Biochemist: The target is a DUF6275 family protein from Levilactobacillus: MDSENFINLCRQNLVDLCNRKMDSIGGKADFKGSDFYVVWSSKTLQNNKAMMSTDVVAGLYFELTYSGDTKSMYVDVYERRENVCFKE

The starting binder is a nanobody, numbered sequentially rather than by an antibody scheme: QVQLVETGGGLVQAGGSLRLSCATSGFTFSIKTMGWYRQAPGKERELVASISNRGRTNYADSVKGRFTISRDNAKNTISLEMNSLKPDDTAVYYCNILPLFTPPPDNWGQGTQVTVSS

The two are predicted to dock like this:
């Protein structure tokens, strides 16, 4: 998949995922594709991968892998557990 | 130790207003999304409103247009301005960190009782 189409698909999938989750916890499902930004992305032959994040809820990262062979998008969700400060 | 201290509850007539406050300590407030929750007797605790570290707000449909969440990063506090109160808003109100995909941390405060009489 070309990179622009891949990122657009990522945004669509994340909107669906996050809006379903927001609704399930009692919030309003108002995520939009523009709420997600690319941290990094890569492409090989039939496969695409990206790391994306959002400022709507702090501490969220999404690792998206598209398999051209199965035409499937896989999403790994990472949510920050700790923030620790070491001072010098 | 994480501490969450809710204040500002009370008894008010329907149509009235209250302003809740949540004082926080023991964590890095400025990088968290924060939420107000409420629990009525015999019911599960439910999300009412949230505010991200960058100020993006979200409201449950039952309170939209009536409640306003705000935050003060200098004081490490969040507030909930409640207007046009209804008897159905009667509950104990709690604040906490709001993650989206994991449960809120188990550091709940005592909460503050809001009672709306008809």
């Amino acid at each position: 998949m070309d990179s622009e189409n891949f990122i657009n698909l990522c945004r669509q999938n994340l909107v669906d995922l996050c809006n379903r989750k927001m609704d399930s916890i009692g919030g309003k499902a108002d995520f939009k594709g523009s709420d997600f930004y690319v941290v990094w992305s890569s492409k090989t032959l039939q496969n695409n991968k990206a790391m994306m994040s959002t400022d709507v809820v702090a501490g969220l990262y999404f690792e998206l892998t598209y398999s051209g062979d199965t035409k499937s998008m896989y999403v790994d969700v990472y949510e920050r557990r700790e923030n620790v400060c070491f001072k010098e | 130790q994480v501490q969450l201290v809710e204040t500002g509850g009370g008894l008010v007539q329907a149509g009235g207003s209250l302003r809740l406050s949540c004082a926080t300590s023991g964590f890095t407030f400025s990088i968290k999304t924060m939420g107000w929750y409420r629990q009525a007797p015999g019911k599960e605790r439910e999300l009412v409103a949230s505010i991200s570290n960058r100020g993006r707000t979200n409201y449950a449909d039952s309170v939209k247009g009536r409640f306003t969440i705000s935050r003060d990063n200098a004081k490490n506090t969040i507030s909930l301005e409640m207007n046009s109160l209804k008897p159905d808003d009667t509950a104990v109100y709690y604040c906490n960190i709001l993650p989206l995909f994991t449960p809120p941390p188990d550091n709940w405060g005592q909460g503050t009782q809001v009672t709306v009489s008809s």

Where does it sit?

Structural biologist: Each effect reflects how a structure prediction rates the interface, so structures and outcomes are computed, not measured. The binder's CDR3 lies in a largely hydrophobic patch between the target's helix, around C18 and M22, and its strand residues L60, F62 and V77. CDR1 meets target R80 and N83, while CDR2 reaches target K28, D55 and V56.

Biochemist: Take I to Q at position 31 and L to F at position 100. Binder I31 touches target R80 and N83, and L100 nestles among target C18, K21, M22, F31, V57 and L60. What happens?

Structural biologist: Predicted affinity falls sharply. No reliable pose emerges, so there are no contacts to explain the loss or assign it to either edit.

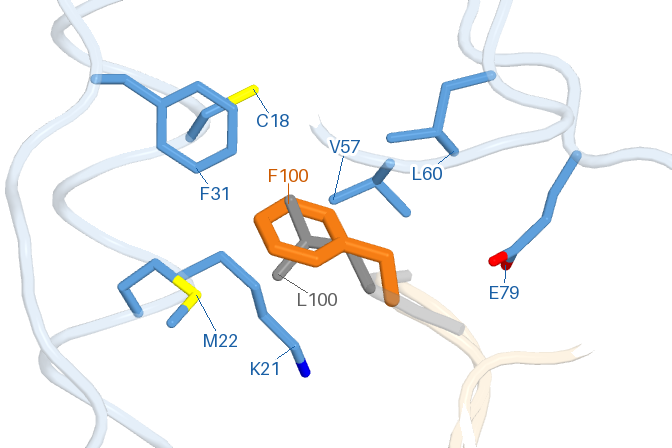
L to F at position 100, with the old side chain gray, the new one orange, and target residues including C18, M22 and L60 blue. The close-ups each come from a single predicted structure, whose polar contacts are dashed; the discussion ignores those that don't recur across predictions.

Biochemist: What about S to T at position 52 and Y to R at position 59? The serine grazes target D55 and V56, the tyrosine target K28.

Structural biologist: This variant is a poorer predicted binder. T52 rests against target V56 and V57, while R59 still only brushes target K28. Perhaps a branched side chain crowds position 52.

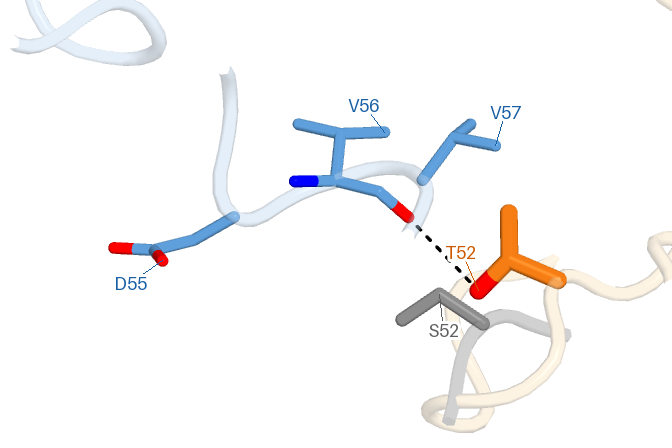
S to T at position 52, beside target D55, V56 and V57.

Biochemist: And P to N at position 99 with L to N at position 100? The proline leans on target E79, and the leucine occupies the hydrophobic patch.

Structural biologist: Computed binding goes down steeply, leaving no dependable pose. A polar amide probably suits that greasy patch poorly, and losing proline may loosen the loop.

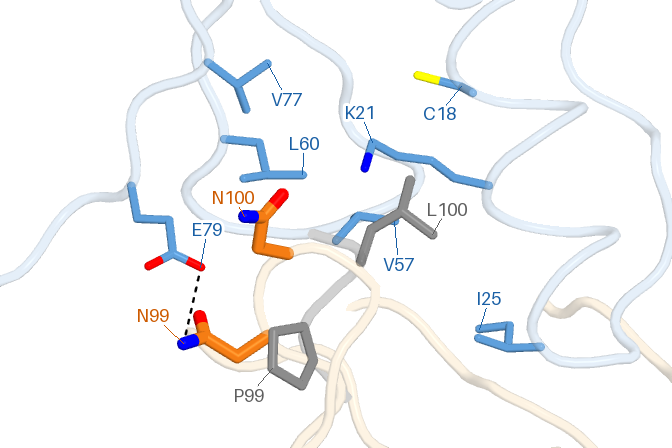
L to N at position 100 and P to N at position 99, near target C18, L60 and E79.

Biochemist: Consider K to E at position 32, N to L at position 58 and L to F at position 100, in the patch. K32 faces the like charge of target R80, while N58 touches target M22 and hydrogen-bonds to target K28's backbone.

Structural biologist: The modelled interface deteriorates. E32 forms a salt bridge with target R80 and F100 keeps the leucine's contacts, but L58 loses the hydrogen bond. Binder R54 also loses its salt bridge to target D55, and binder F101 its contact with target C18. Those losses may outweigh the new charge pair.

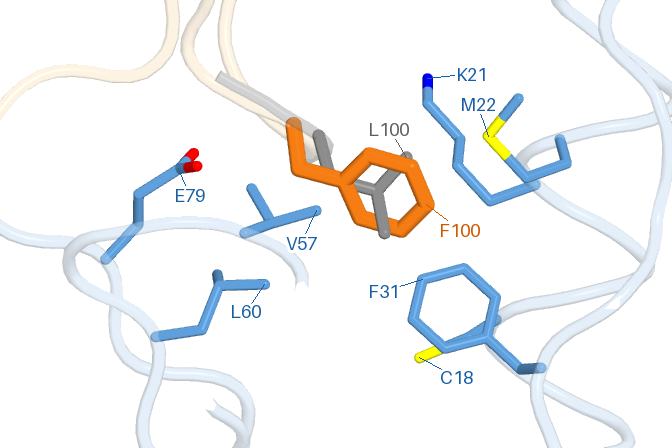
L to F at position 100, among target C18, M22, F31 and L60.

Biochemist: Suppose we take K to R at position 32, T to F at position 33, N to M at position 58 and P to N at position 99. T33 hydrogen-bonds to target A58's backbone; the others neighbor target R80, K28 and E79, respectively.

Structural biologist: That is expected to hurt badly. F33 trades the hydrogen bond for contact with target V57, M58 meets target M22, A29 and F31, and R32 retains the like charge. Binder L100 loses target V57 and L60, suggesting that CDR3 is displaced.

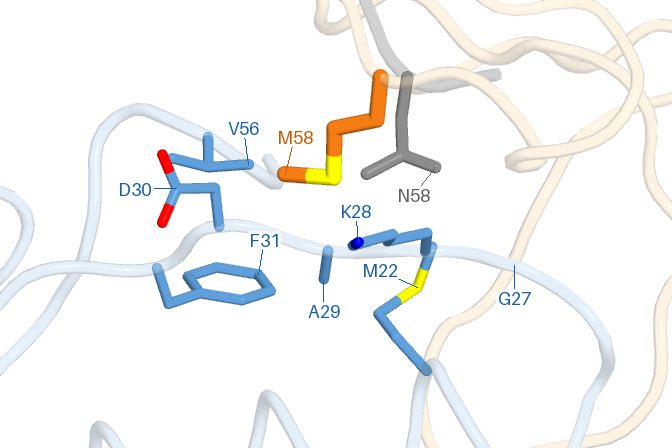
N to M at position 58, near target M22, A29 and F31.

Biochemist: Next come R to Y at position 56, N to P at position 58, L to M at position 100 and F to L at position 101. R56 pairs with target D35, N58 and L100 share target M22, and F101 contacts target L17, C18, K21, L60, F62 and V77.

Structural biologist: Predicted affinity falls a long way, and the binder cannot be placed reliably. Removing a salt bridge while reshaping both central hydrophobic residues may be too disruptive.

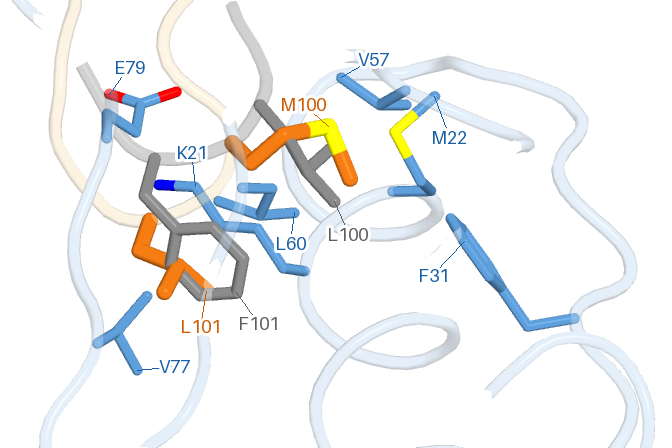
L to M at position 100 and F to L at position 101, near target M22, L60 and V77.

Biochemist: How about I to T at position 31, beside target R80 and N83, and F to Y at position 101, between the target's helix and strands?

Structural biologist: It is a much poorer predicted binder, without a trustworthy pose. Burying tyrosine's hydroxyl among hydrophobic residues could be costly, though that edit is not isolated.

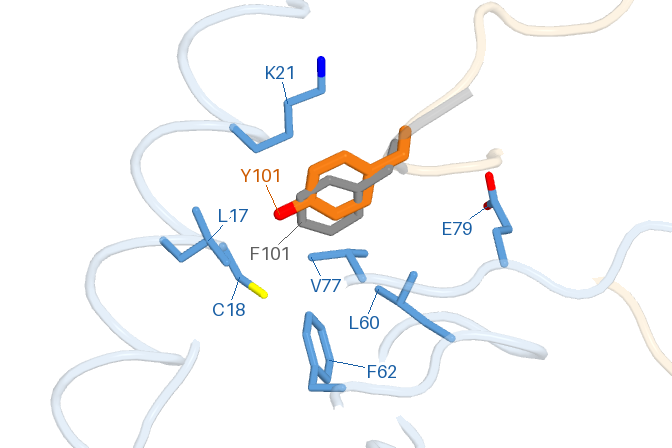
F to Y at position 101, among target L17, C18, F62 and V77.

Biochemist: What of S to N at position 52, Y to H at position 59 and L to N at position 98? The originals only skim the target: S52 at D55 and V56, Y59 at K28, and L98 at I25 and V57.

Structural biologist: Computed binding goes down heavily. With no credible pose the cause is unclear, but lightly contacting residues may still support the loops' shapes.

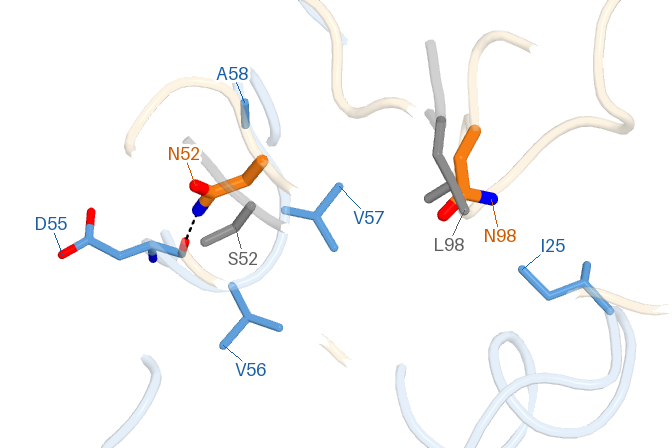
S to N at position 52 and L to N at position 98, near target I25, D55 and V57.

Biochemist: Then I to M at position 31 and N to T at position 53? The isoleucine lies against target R80 and N83; the asparagine just reaches target A58.

Structural biologist: The modelled interface deteriorates severely. M31 keeps its backbone hydrogen bond to target R80 but no longer nestles against it, T53 makes only glancing contact, and binder N58 loses its bond to target K28. These modest changes hardly explain so large a drop.

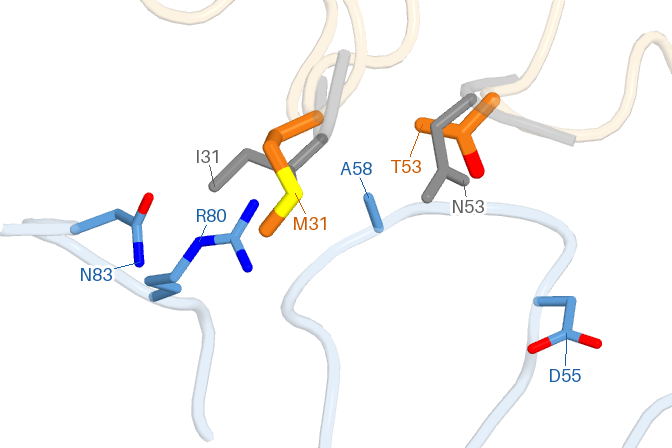
I to M at position 31 and N to T at position 53, with target D55, A58, R80 and N83.

Biochemist: Another variant has S to P at position 52, N to E at position 58 and L to N at position 100. The originals graze target D55, bond to target K28 and fill the hydrophobic patch, respectively.

Structural biologist: Predicted affinity falls drastically, and no convincing pose appears. Asparagine in the patch is again a suspect, although proline could also distort CDR2.

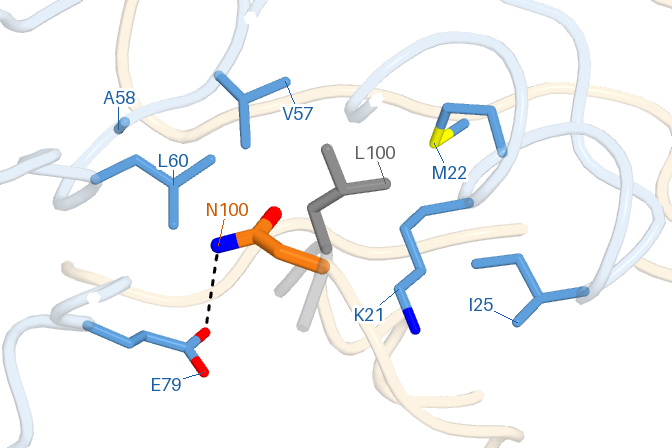
L to N at position 100, near target M22, V57 and L60.

Biochemist: What about K to E at position 32, P to R at position 99 and L to F at position 100? The old residues sit by target R80, against target E79 and in the patch.

Structural biologist: Predicted affinity rises, making this the best design so far, and all three edits carry forward. E32 pairs with target R80, R99 hydrogen-bonds to that residue's backbone, and F100 adds target I25 to the leucine's contacts. E32 and F100 fared worse alongside L58 and the original proline, so R99 plausibly matters to this combination.

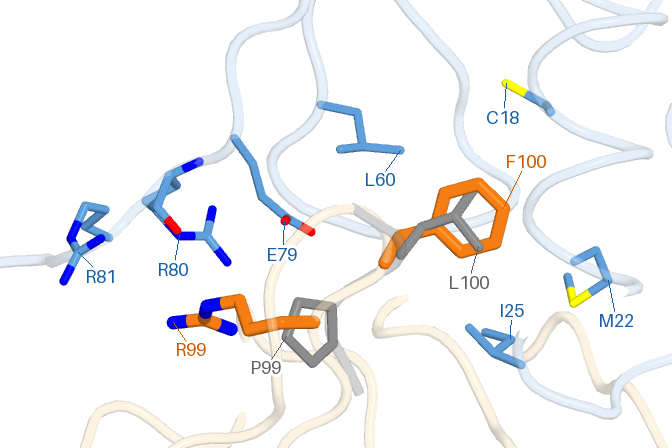
L to F at position 100 and P to R at position 99, with target M22, I25, E79 and R80.

Biochemist: From there, take E to D at position 32, R to H at position 56 and F to V at position 101. The first two form salt bridges with target R80 and D35; the ring spans the target's helix and strands.

Structural biologist: These edits are expected to hurt. D32 keeps its salt bridge, H56 has none, and binder R99 loses its bond to target R80. V101 contacts only target E79, probably being too short to fill the ring's pocket.

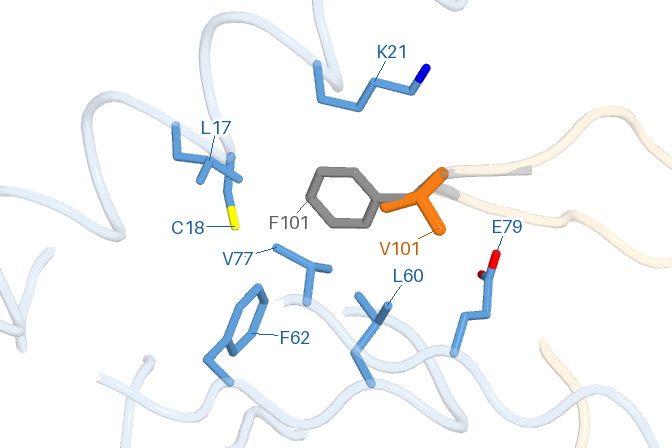
F to V at position 101, with target L17, F62, V77 and E79.

Biochemist: And N to L at position 58 with T to S at position 102? N58 touches target M22, G27 and K28, while T102 hydrogen-bonds to target E79 through backbone and side chain.

Structural biologist: The modelled interface improves, and both edits join the best design so far. L58 settles against target M22, F31 and V56, and S102 keeps threonine's bonds. Contact with target I25 is lost, but binder S52, Y59 and D61 gain hydrogen bonds to the backbones of target D55, K28 and G26. Leucine may seat CDR2 better on this hydrophobic surface, though its earlier showing suggests that context matters.

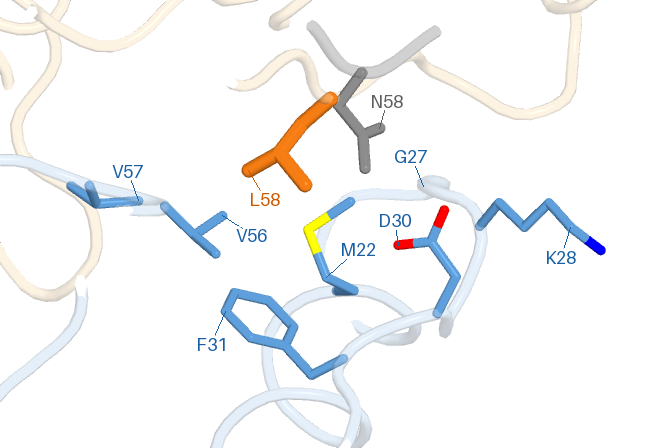
N to L at position 58, beside target M22, K28, F31 and V56.

Biochemist: Now I to L at position 31, S to L at position 52 and R to Y at position 56? I31 touches target R80 and N83, S52 bonds to target D55, and R56 pairs with target D35.

Structural biologist: Computed binding goes down sharply. L31 retains only its backbone bond, L52 swaps its hydrogen bond for contact with target V56 and V57, and Y56 finds no lasting partner. The backbone bonds to target K28 and G26 vanish too, perhaps because bulk at position 52 shifts CDR2.

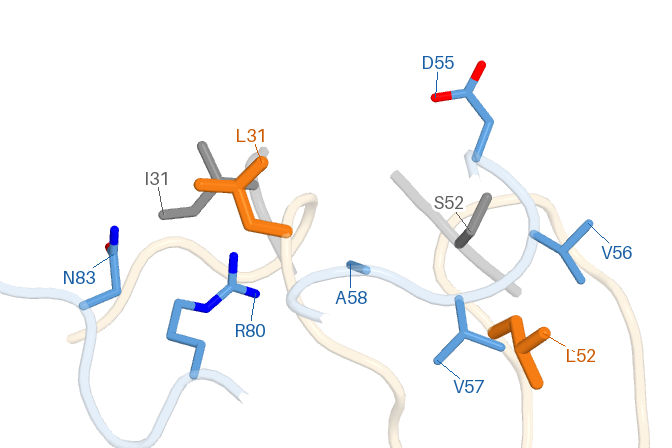
I to L at position 31 and S to L at position 52, with target D55, V56, R80 and N83.

Biochemist: What about I to Q at position 31, next to target R80 and N83, with R to K at position 56, which contacts target D35 and V56?

Structural biologist: Predicted affinity is essentially unchanged, so neither edit is kept. Q31 holds the backbone bond to target R80 and still touches target N83. K56 lies against target D55 and V56 without the salt bridge, which therefore seems dispensable here.

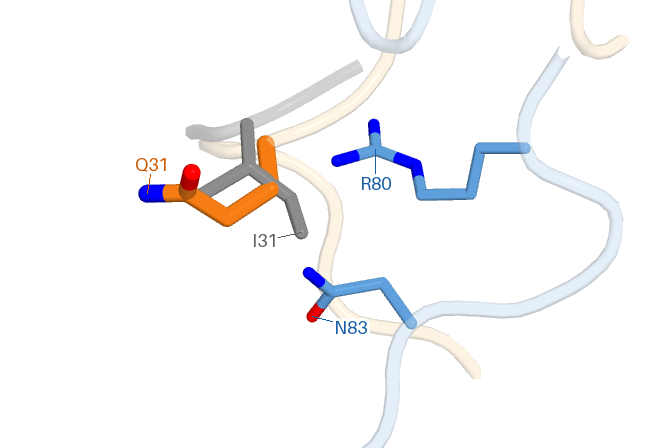
I to Q at position 31, beside target R80 and N83.

Biochemist: Consider T to S at position 28 and F to Y at position 101. The threonine hydrogen-bonds to target N83, and the phenylalanine fills its hydrophobic pocket.

Structural biologist: This is a far poorer predicted binder. S28 preserves its bond, but Y101 loses target L17, C18 and F62, and hydrogen bonds to target G26 and R81 disappear elsewhere. The pocket likely accommodates the extra hydroxyl badly.

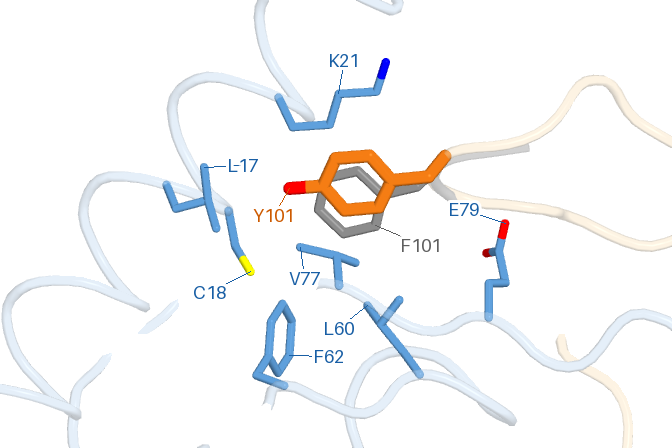
F to Y at position 101, with target L17, C18, L60 and F62.

Biochemist: How about Y to F at position 59, R to L at position 99, F to Y at position 100 and S to L at position 102? Y59 bonds to target K28, R99 to target R80 and R81, and S102 to target E79, while F100 occupies the patch.

Structural biologist: The modelled interface deteriorates. Y100 keeps the ring's contacts and adds a hydrogen bond to target C18's backbone. However, neither leucine can make side-chain hydrogen bonds, and the backbone bonds to target K28 and G26 go, which probably outweighs that gain.

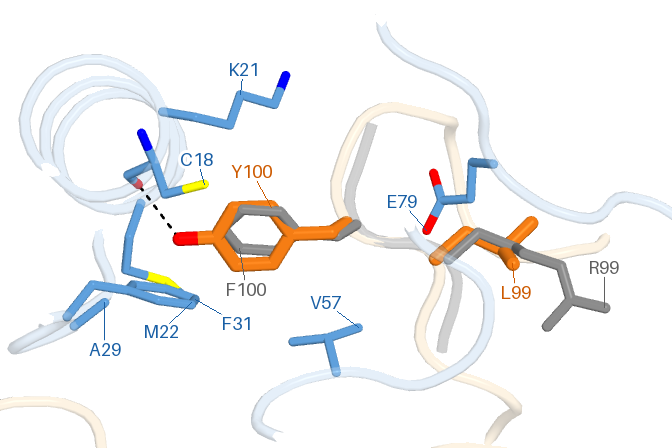
F to Y at position 100 and R to L at position 99, near target C18, M22 and E79.

Biochemist: And S to I at position 52, L to S at position 58 and L to I at position 98? S52 bonds to target D55, L58 covers target M22, F31 and V56, and L98 touches target V57.

Structural biologist: They are expected to hurt greatly. I52 meets target V56 but lacks serine's bond, S58 bonds to target K28 but leaves the hydrophobic surface, and I98 has no stable contact. Binder T33 and R56 lose their partners too, suggesting a broader shift.

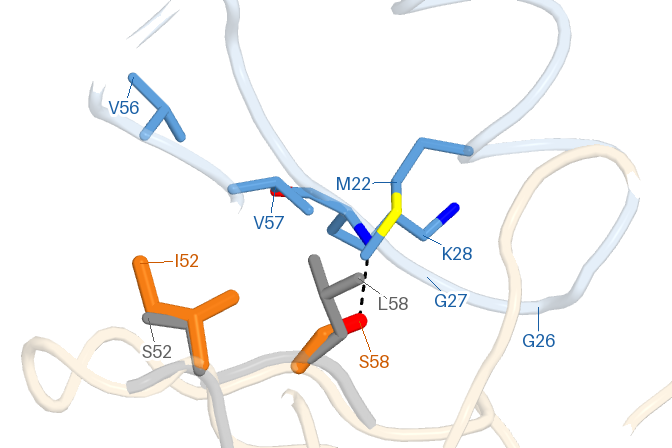
L to S at position 58 and S to I at position 52, near target M22, K28 and V56, with the old binder overlaid on the new pose.

Biochemist: Take I to Q at position 31, N to D at position 53, R to K at position 56 and Y to F at position 59. I31 touches target R80 and N83, N53 grazes target A58, R56 pairs with target D35, and Y59 bonds to target K28.

Structural biologist: Computed binding goes up, and all four edits are kept. Q31 and K56 behave as before, D53 still grazes target A58, and F59 retains the backbone bond. Since Q31 and K56 together were neutral, the gain presumably involves D53, F59 or both, though the contacts do not explain it.

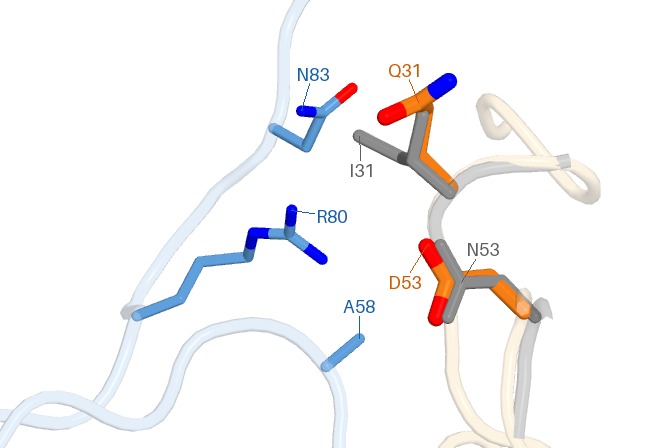
I to Q at position 31 and N to D at position 53, with target A58, R80 and N83.

Biochemist: Which design is best overall?

Structural biologist: That variant, a far better predicted binder than the start, with a confidently modelled interface: QVQLVETGGGLVQAGGSLRLSCATSGFTFSQETMGWYRQAPGKERELVASISDRGKTLFADSVKGRFTISRDNAKNTISLEMNSLKPDDTAVYYCNILRFFSPPPDNWGQGTQVTVSS

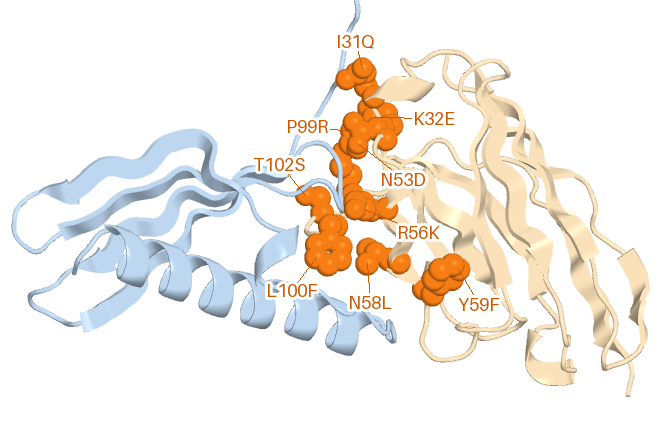
The whole final complex, with the target pale blue, the binder pale orange and side chains that differ from the start as orange spheres.

Biochemist: So what does this target want from a binder?

Structural biologist: The predictions favor a hydrophobic center, with binder F100 and F101 between the target's helix and strands, and L58 against target M22, F31 and V56. Around it, they favor an acidic residue at position 32 facing target R80, arginine at 99 reaching the target's backbone, and small hydroxyl side chains at 33, 52 and 102 bonding to target A58, D55 and E79. Positions 31 and 59 bond through their backbones and allow some variation, while 56 accepts lysine or arginine.

They disfavor asparagine at 100, tyrosine or smaller side chains at 101, and anything bulkier than serine at 52. Because the edits come in groups, these preferences are inferences, and even F100 and L58 appear in better predicted binders only in certain combinations.